Student: The target is a DUF1788 domain-containing protein: MTQDDWKWKIGEAITRIQTRYDFIGRKTGVPFLAVVYPFFAEMAVLREWHTQTRALQPDIDVKAIDVLAVTQSVLSDLGEDNVVESLNDEEWGTSAREDLNRLWVSAIADEVRLKMMEESPGKPVLSIEHISALYPASGPWDVMQRLWNDAELSLDCPVIVLIPGTLTGARHYRFLDKRDEFMYRGDLL

The starting nanobody, numbered sequentially along its chain, is: QVQLQESGGGLVQPGGSLRLSCAASGDLSSFLSMGWYRQAPGHQRELVAVKYGSWFKTYTESVKGRFTISRDNARKMVYLQMNSLKPEDTAVYYCNADKRYLYRLSTDSYAYWGQGTQVTVSS

Structure prediction before any mutation:
Amino acid sequence: MTQDDWKWKIGEAITRIQTRYDFIGRKTGVPFLAVVYPFFAEMAVLREWHTQTRALQPDIDVKAIDVLAVTQSVLSDLGEDNVVESLNDEEWGTSAREDLNRLWVSAIADEVRLKMMEESPGKPVLSIEHISALYPASGPWDVMQRLWNDAELSLDCPVIVLIPGTLTGARHYRFLDKRDEFMYRGDLL
Amino acid sequence: QVQLQESGGGLVQPGGSLRLSCAASGDLSSFLSMGWYRQAPGHQRELVAVKYGSWFKTYTESVKGRFTISRDNARKMVYLQMNSLKPEDTAVYYCNADKRYLYRLSTDSYAYWGQGTQVTVSS
Repeated sequence: MTQDDWKWKIGEAITRIQTRYDFIGRKTGVPFLAVVYPFFAEMAVLREWHTQTRALQPDIDVKAIDVLAVTQSVLSDLGEDNVVESLNDEEWGTSAREDLNRLWVSAIADEVRLKMMEESPGKPVLSIEHISALYPASGPWDVMQRLWNDAELSLDCPVIVLIPGTLTGARHYRFLDKRDEFMYRGDLL
Repeated sequence: QVQLQESGGGLVQPGGSLRLSCAASGDLSSFLSMGWYRQAPGHQRELVAVKYGSWFKTYTESVKGRFTISRDNARKMVYLQMNSLKPEDTAVYYCNADKRYLYRLSTDSYAYWGQGTQVTVSS
């Protein structure tokens, strides 16, 4: 399967949600399905994803986590100019980046918890979208690992993670073609 | 387990200053933040100042420019310097350590609180 076949990947993810809901990622002990698509096609990918997931109503309720909105909210709380200045510091920028990573990942986990508390007219699915907003401080693996390890967050529905990048192996992808990540658990398309 | 103990509260006149201290014991390595919240009688507990790691901090709007949060990692201390105090700052001030970003989602397994220290601003 090539990167240019993202329409097939979207269709496959939808089919798995409809026909294998209870089994997504289950062989590895987590409910993750990562869908890797070329970043240049992101607008088209997200438009198609929203069209397909909206069509699943009312039987399946896909709840979107907008990572861009979450990360922007955290930046606003901290003061965007101060964050940019700290990240660009030649000596201390790495330490500031690590602090920001922990903040963003924790804020995303909190948003997931809020969505899990909402009532659903059908079977819920979580969709993690705009994850490019985490670069360079964090990436998709940090998010998945945080959600997996959260003792108070019971992930009892599929979690679809839309990842801009390139597949580099059976369990590997390059996030934004800049950061190699290994997907230890979950399904990968 | 983390234990937090506040000190430095008291009675002060409007325009005065106080410095609150919070001594922490136990393992703080898993915590996202340490900070200060306050609660006046009949009101909900509200954020005053929170420090995230070494670099980032946030304040509630009503204290910006007057209060300063700082942290001494070697001594496991968190401080709140409160200047230009107003009667509206009267409250019990609580030290907090938290594993979550949104404090309204924190539970006893994710958040630790001190016993509180009374700050009273009155002429």

Tutor: All structures and outcomes here are computed predictions, not laboratory measurements.

Student: The first step is S54E+W55V in the binder's CDR2. Both old residues make backbone hydrogen bonds to target D99, and W55 lies against target W92, S95 and A96, hydrogen bonding to S95. What happens?

Tutor: The pair ranks better and becomes the running best. Both backbone bonds persist, E54 meets target S95, and V55 covers the same patch without the S95 bond. A large ring seems unnecessary, though the contacts don't explain the gain.

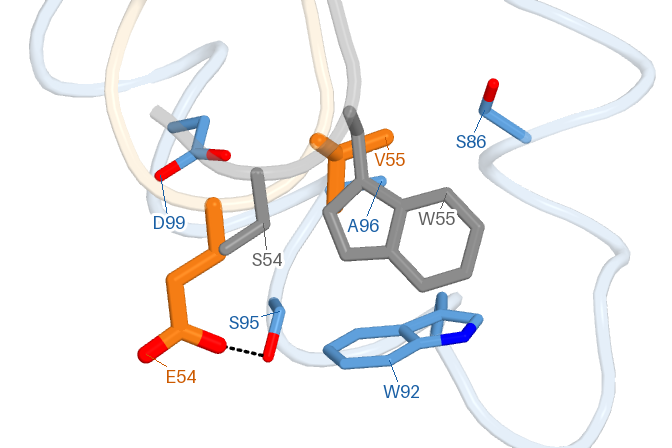
S54E+W55V, with old side chains gray, new ones orange, and target residues including W92, S95 and D99 blue. Only one of the repeated predictions is pictured each time, with dashes for its possible hydrogen bonds; the description keeps to bonds found in a majority of the models.

Student: What about V55K, replacing the valine against target W92, S95 and A96?

Tutor: It ranks worse, so valine stays. Lysine keeps the backbone bond but loses target S95. This patch may prefer a compact side chain.

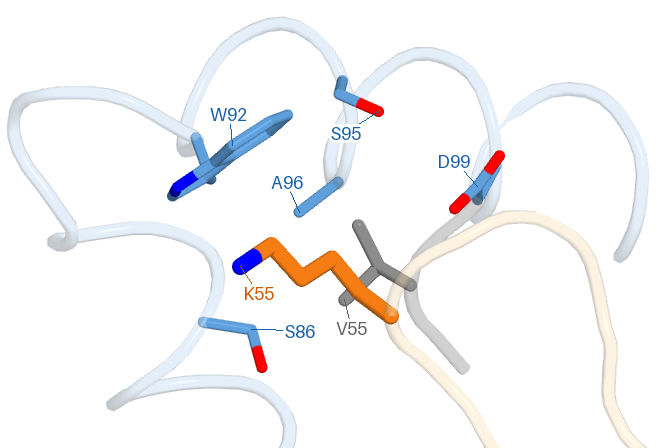
V55K beside target W92, S95, A96 and D99.

Student: And V55T, on that same patch?

Tutor: That is predicted to be neutral, and valine is retained. Threonine preserves the contacts and adds a hydrogen bond to target D99, suggesting that shape matters more than the extra bond.

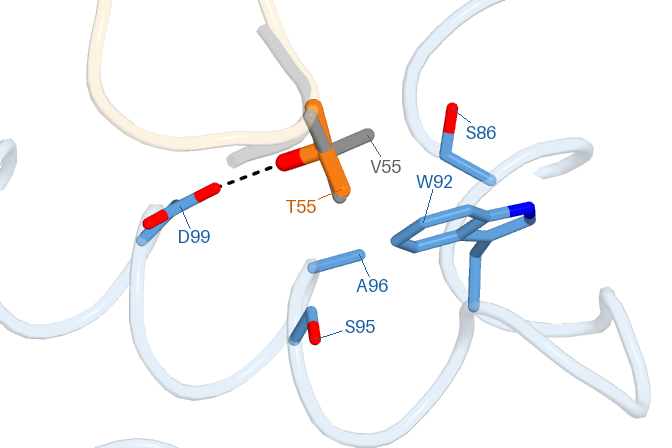
V55T beside target W92, S95, A96 and D99.

Student: Next is Y52N+R100N. Binder Y52 touches target L78 and L103, while R100 in CDR3 forms a salt bridge with target D110, close to R113.

Tutor: The pair is predicted to be deleterious and is dropped. N52 loses target L78, N100 loses the bridge, and binder L102 lets go of D110. Either substitution could be responsible.

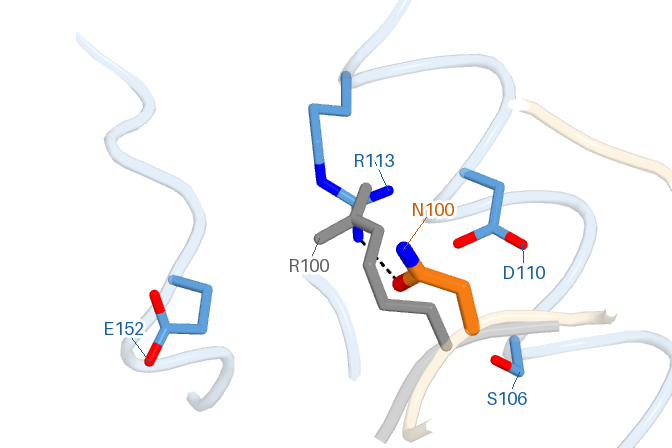
R100N near target D110, R113 and E152.

Student: How does T58V fare? This CDR2 threonine rests on target L78.

Tutor: It ranks better and joins the running best. Valine touches the same leucine, and a methyl in place of a hydroxyl probably suits that nonpolar neighbor.

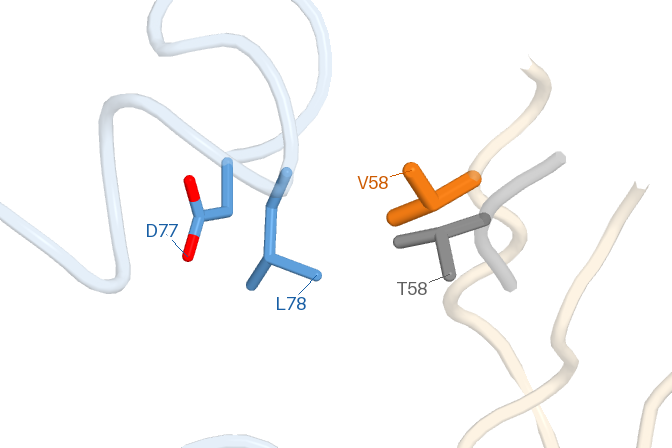
T58V beside target D77 and L78.

Student: Then R100E+Y101V? Binder R100 pairs with target D110. Binder Y101 lies over target V74, L103 and A107 and hydrogen bonds to D77.

Tutor: This ranks worse and is discarded. E100 forms a bridge with target R113 but puts negative charge beside D110. V101 keeps the nonpolar contacts without the D77 bond. Both changes plausibly cost something.

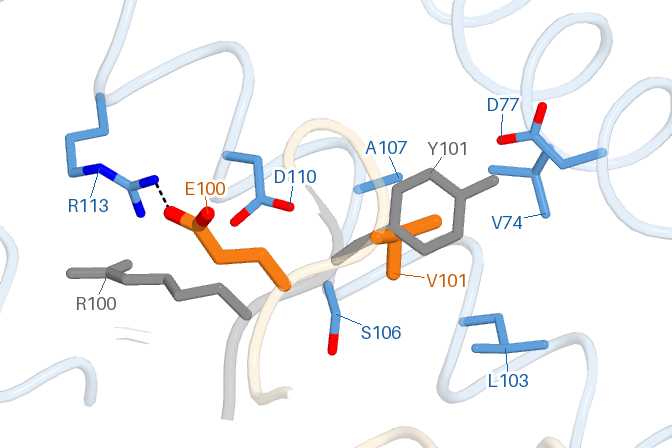
R100E+Y101V among target V74, D77, D110 and R113.

Student: Consider F31D+Y52L+L102W+Y110F. Binder F31, in CDR1, and L102 make backbone bonds to target R102 and D110, respectively. Y52 touches target L78 and L103, and Y110 in CDR3 touches target E152.

Tutor: It ranks far worse, so none is kept. W102 and F110 hold their predecessors' contacts, but D31 loses its bond, L52 loses target L78, and binder R100 loses its salt bridge. The damage can't be assigned to one substitution.

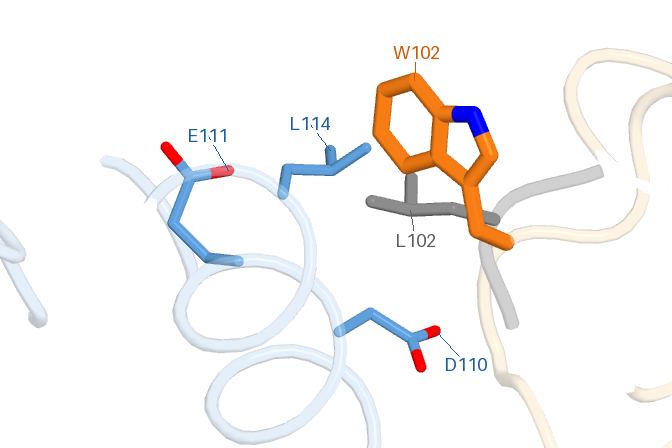
L102W near target D110, E111 and L114.

Student: What does Y101L do alone? Besides its nonpolar contacts, the tyrosine bonds to target D77 and, through its backbone, D110.

Tutor: It is predicted to be strongly deleterious, and tyrosine stays. Leucine retains only target V74, and the neighboring R100 bridge disappears too. The ring and hydroxyl together may hold CDR3 in place.

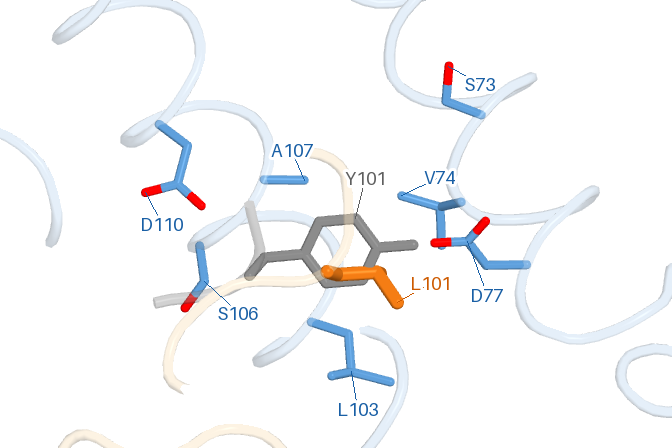
Y101L among target V74, D77, L103, A107 and D110.

Student: And F56M? This CDR2 ring sits among target L78, V83, S86, A96, D99 and L100.

Tutor: Methionine ranks worse and is rejected. It gains target L103 and a backbone bond to D99, but loses L78, S86 and L100. A flexible chain probably fills this largely hydrophobic pocket less well.

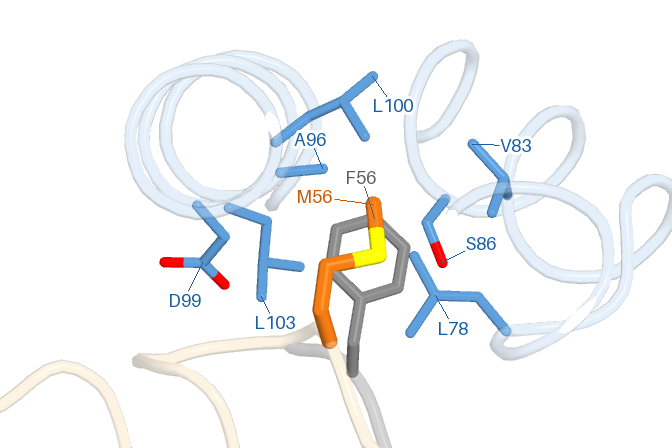
F56M among target L78, V83, S86 and L100.

Student: Next comes S30D+G53L+L102F+S109K. Neither binder serine has a lasting contact, G53 in CDR2 grazes target D99, and L102 engages only target D110.

Tutor: The combination is predicted to be beneficial and becomes the running best. L53 rests against target D99, R102 and L103. F102 keeps its backbone bond while reaching target A107, E111 and L114. D30 only brushes target R102, and K109 stays free. Added packing at 53 and 102 is the likeliest explanation, though neither is tested alone.

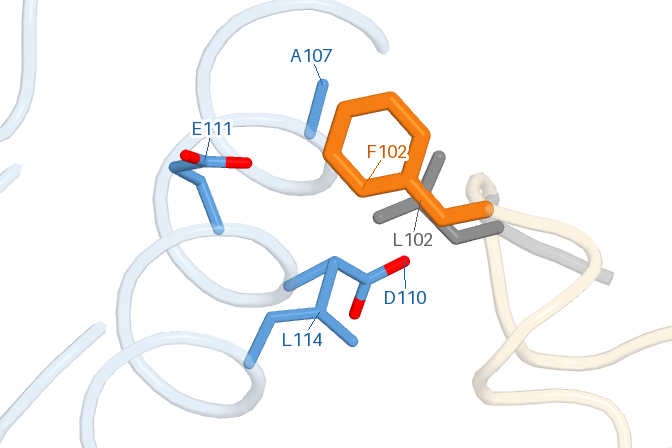
L102F against target A107, D110, E111 and L114.

Student: What of V55K+K57I? Binder V55 now touches target S95, A96 and D99, and K57 just reaches target N82.

Tutor: That ranks far worse and is set aside. K55 adds target W92 and I57 remains marginal, so the contacts don't explain the drop. The earlier V55K result makes lysine a suspect without clearing isoleucine.

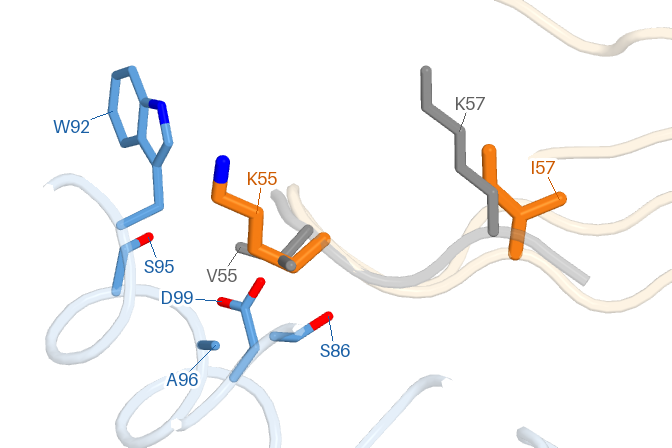
V55K+K57I with target W92, S95, A96 and D99.

Student: And F31I+R104E? Binder F31 now only skims target R102, while R104 in CDR3 leans on target L114.

Tutor: The ranking is about level, leaving the running best unchanged. I31 still skims R102, and E104 hardly reaches L114. Both positions look peripheral.

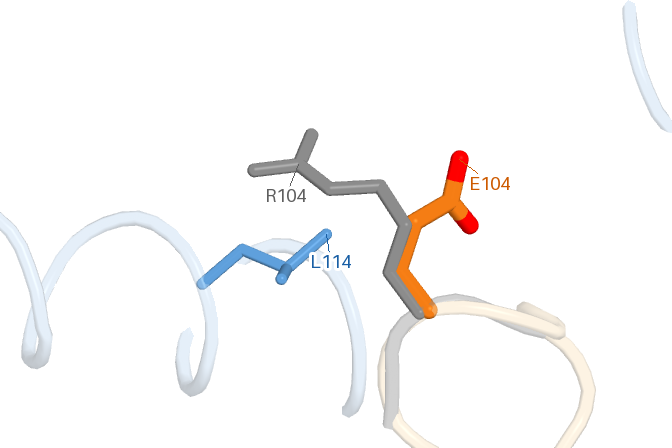
R104E beside target L114.

Student: How about K57V+R100E+Y101K+R104F? In that order, the old residues graze target N82, bridge to D110 and D150, bond to D77 and D110, and touch L114.

Tutor: The set ranks worse and isn't adopted. V57 gains a backbone bond to target N82, and F104 moves to target D77. However, E100 loses both bridges and sits near target D150, while K101 loses its bonds and approaches target R113. Like charges may be unsettling the loop.

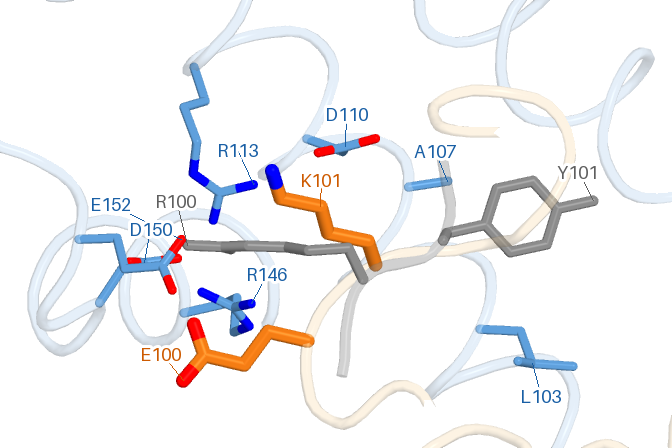
R100E+Y101K near target D110, R113 and D150.

Student: Then F31I+Y52N+L53W+R100Y? F31 skims target R102, Y52 and L53 together cover target L78, D99, R102 and L103, and R100 has its salt bridges.

Tutor: This is predicted to be strongly deleterious, and the running best stands. I31 loses contact, N52 loses target L78, and W53 loses target L103. Y100 hydrogen bonds to target D150 but forms no bridges, and binder F102 loses its backbone bond. Several losses probably add up.

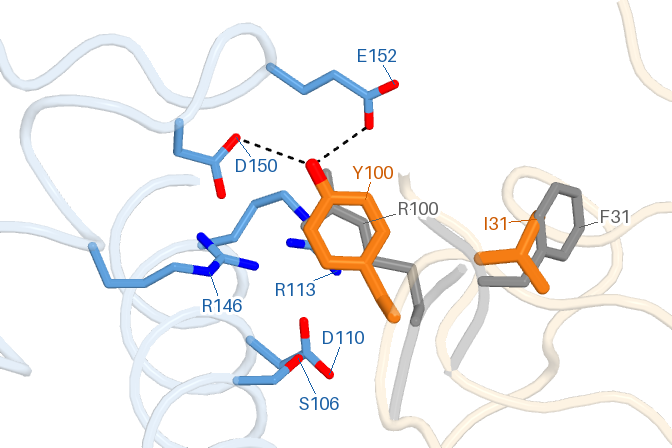
F31I+R100Y with target D110, R113, D150 and E152.

Student: What about R104E alone, replacing the arginine on target L114?

Tutor: It is predicted to be neutral, so arginine remains. The L114 contact again fades, suggesting that it contributes little.

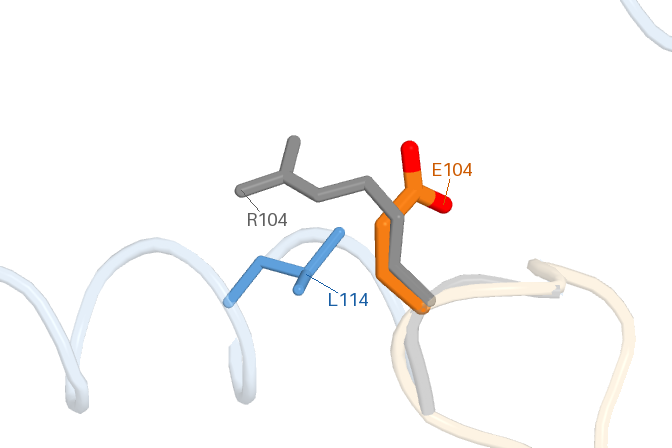
R104E next to target L114.

Student: Which design is best overall?

Tutor: The one carrying S30D+G53L+S54E+W55V+T58V+L102F+S109K, which ranks far better than the start and has a confidently predicted interface: QVQLQESGGGLVQPGGSLRLSCAASGDLSDFLSMGWYRQAPGHQRELVAVKYLEVFKVYTESVKGRFTISRDNARKMVYLQMNSLKPEDTAVYYCNADKRYFYRLSTDKYAYWGQGTQVTVSS

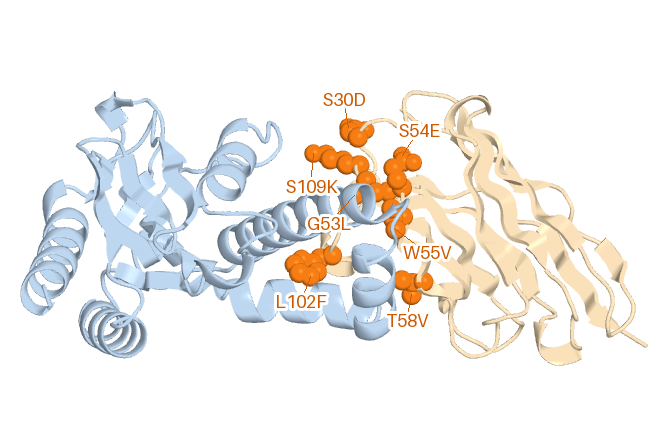
The final complex, with the target pale blue, the binder pale orange, and side chains that differ from the start as orange spheres.

Student: So what does this target want from a binder?

Tutor: The predictions favor close packing against its helices. In CDR2, that means phenylalanine at 56, valine at 58 against target L78, and compact valine or threonine at 55, with backbone bonds to target D99. Tyrosine at 52 and leucine at 53 also appear favored, though only combined substitutions support them.

In CDR3, they favor tyrosine at 101, bonding to target D77, and probably arginine at 100 for target D110 and D150, plus phenylalanine at 102 reaching target L114. Position 104 tolerates a charge reversal. The predictions argue against lysine at 55, giving up the rings at 56 or 101 and, less certainly, removing the positive charge at 100.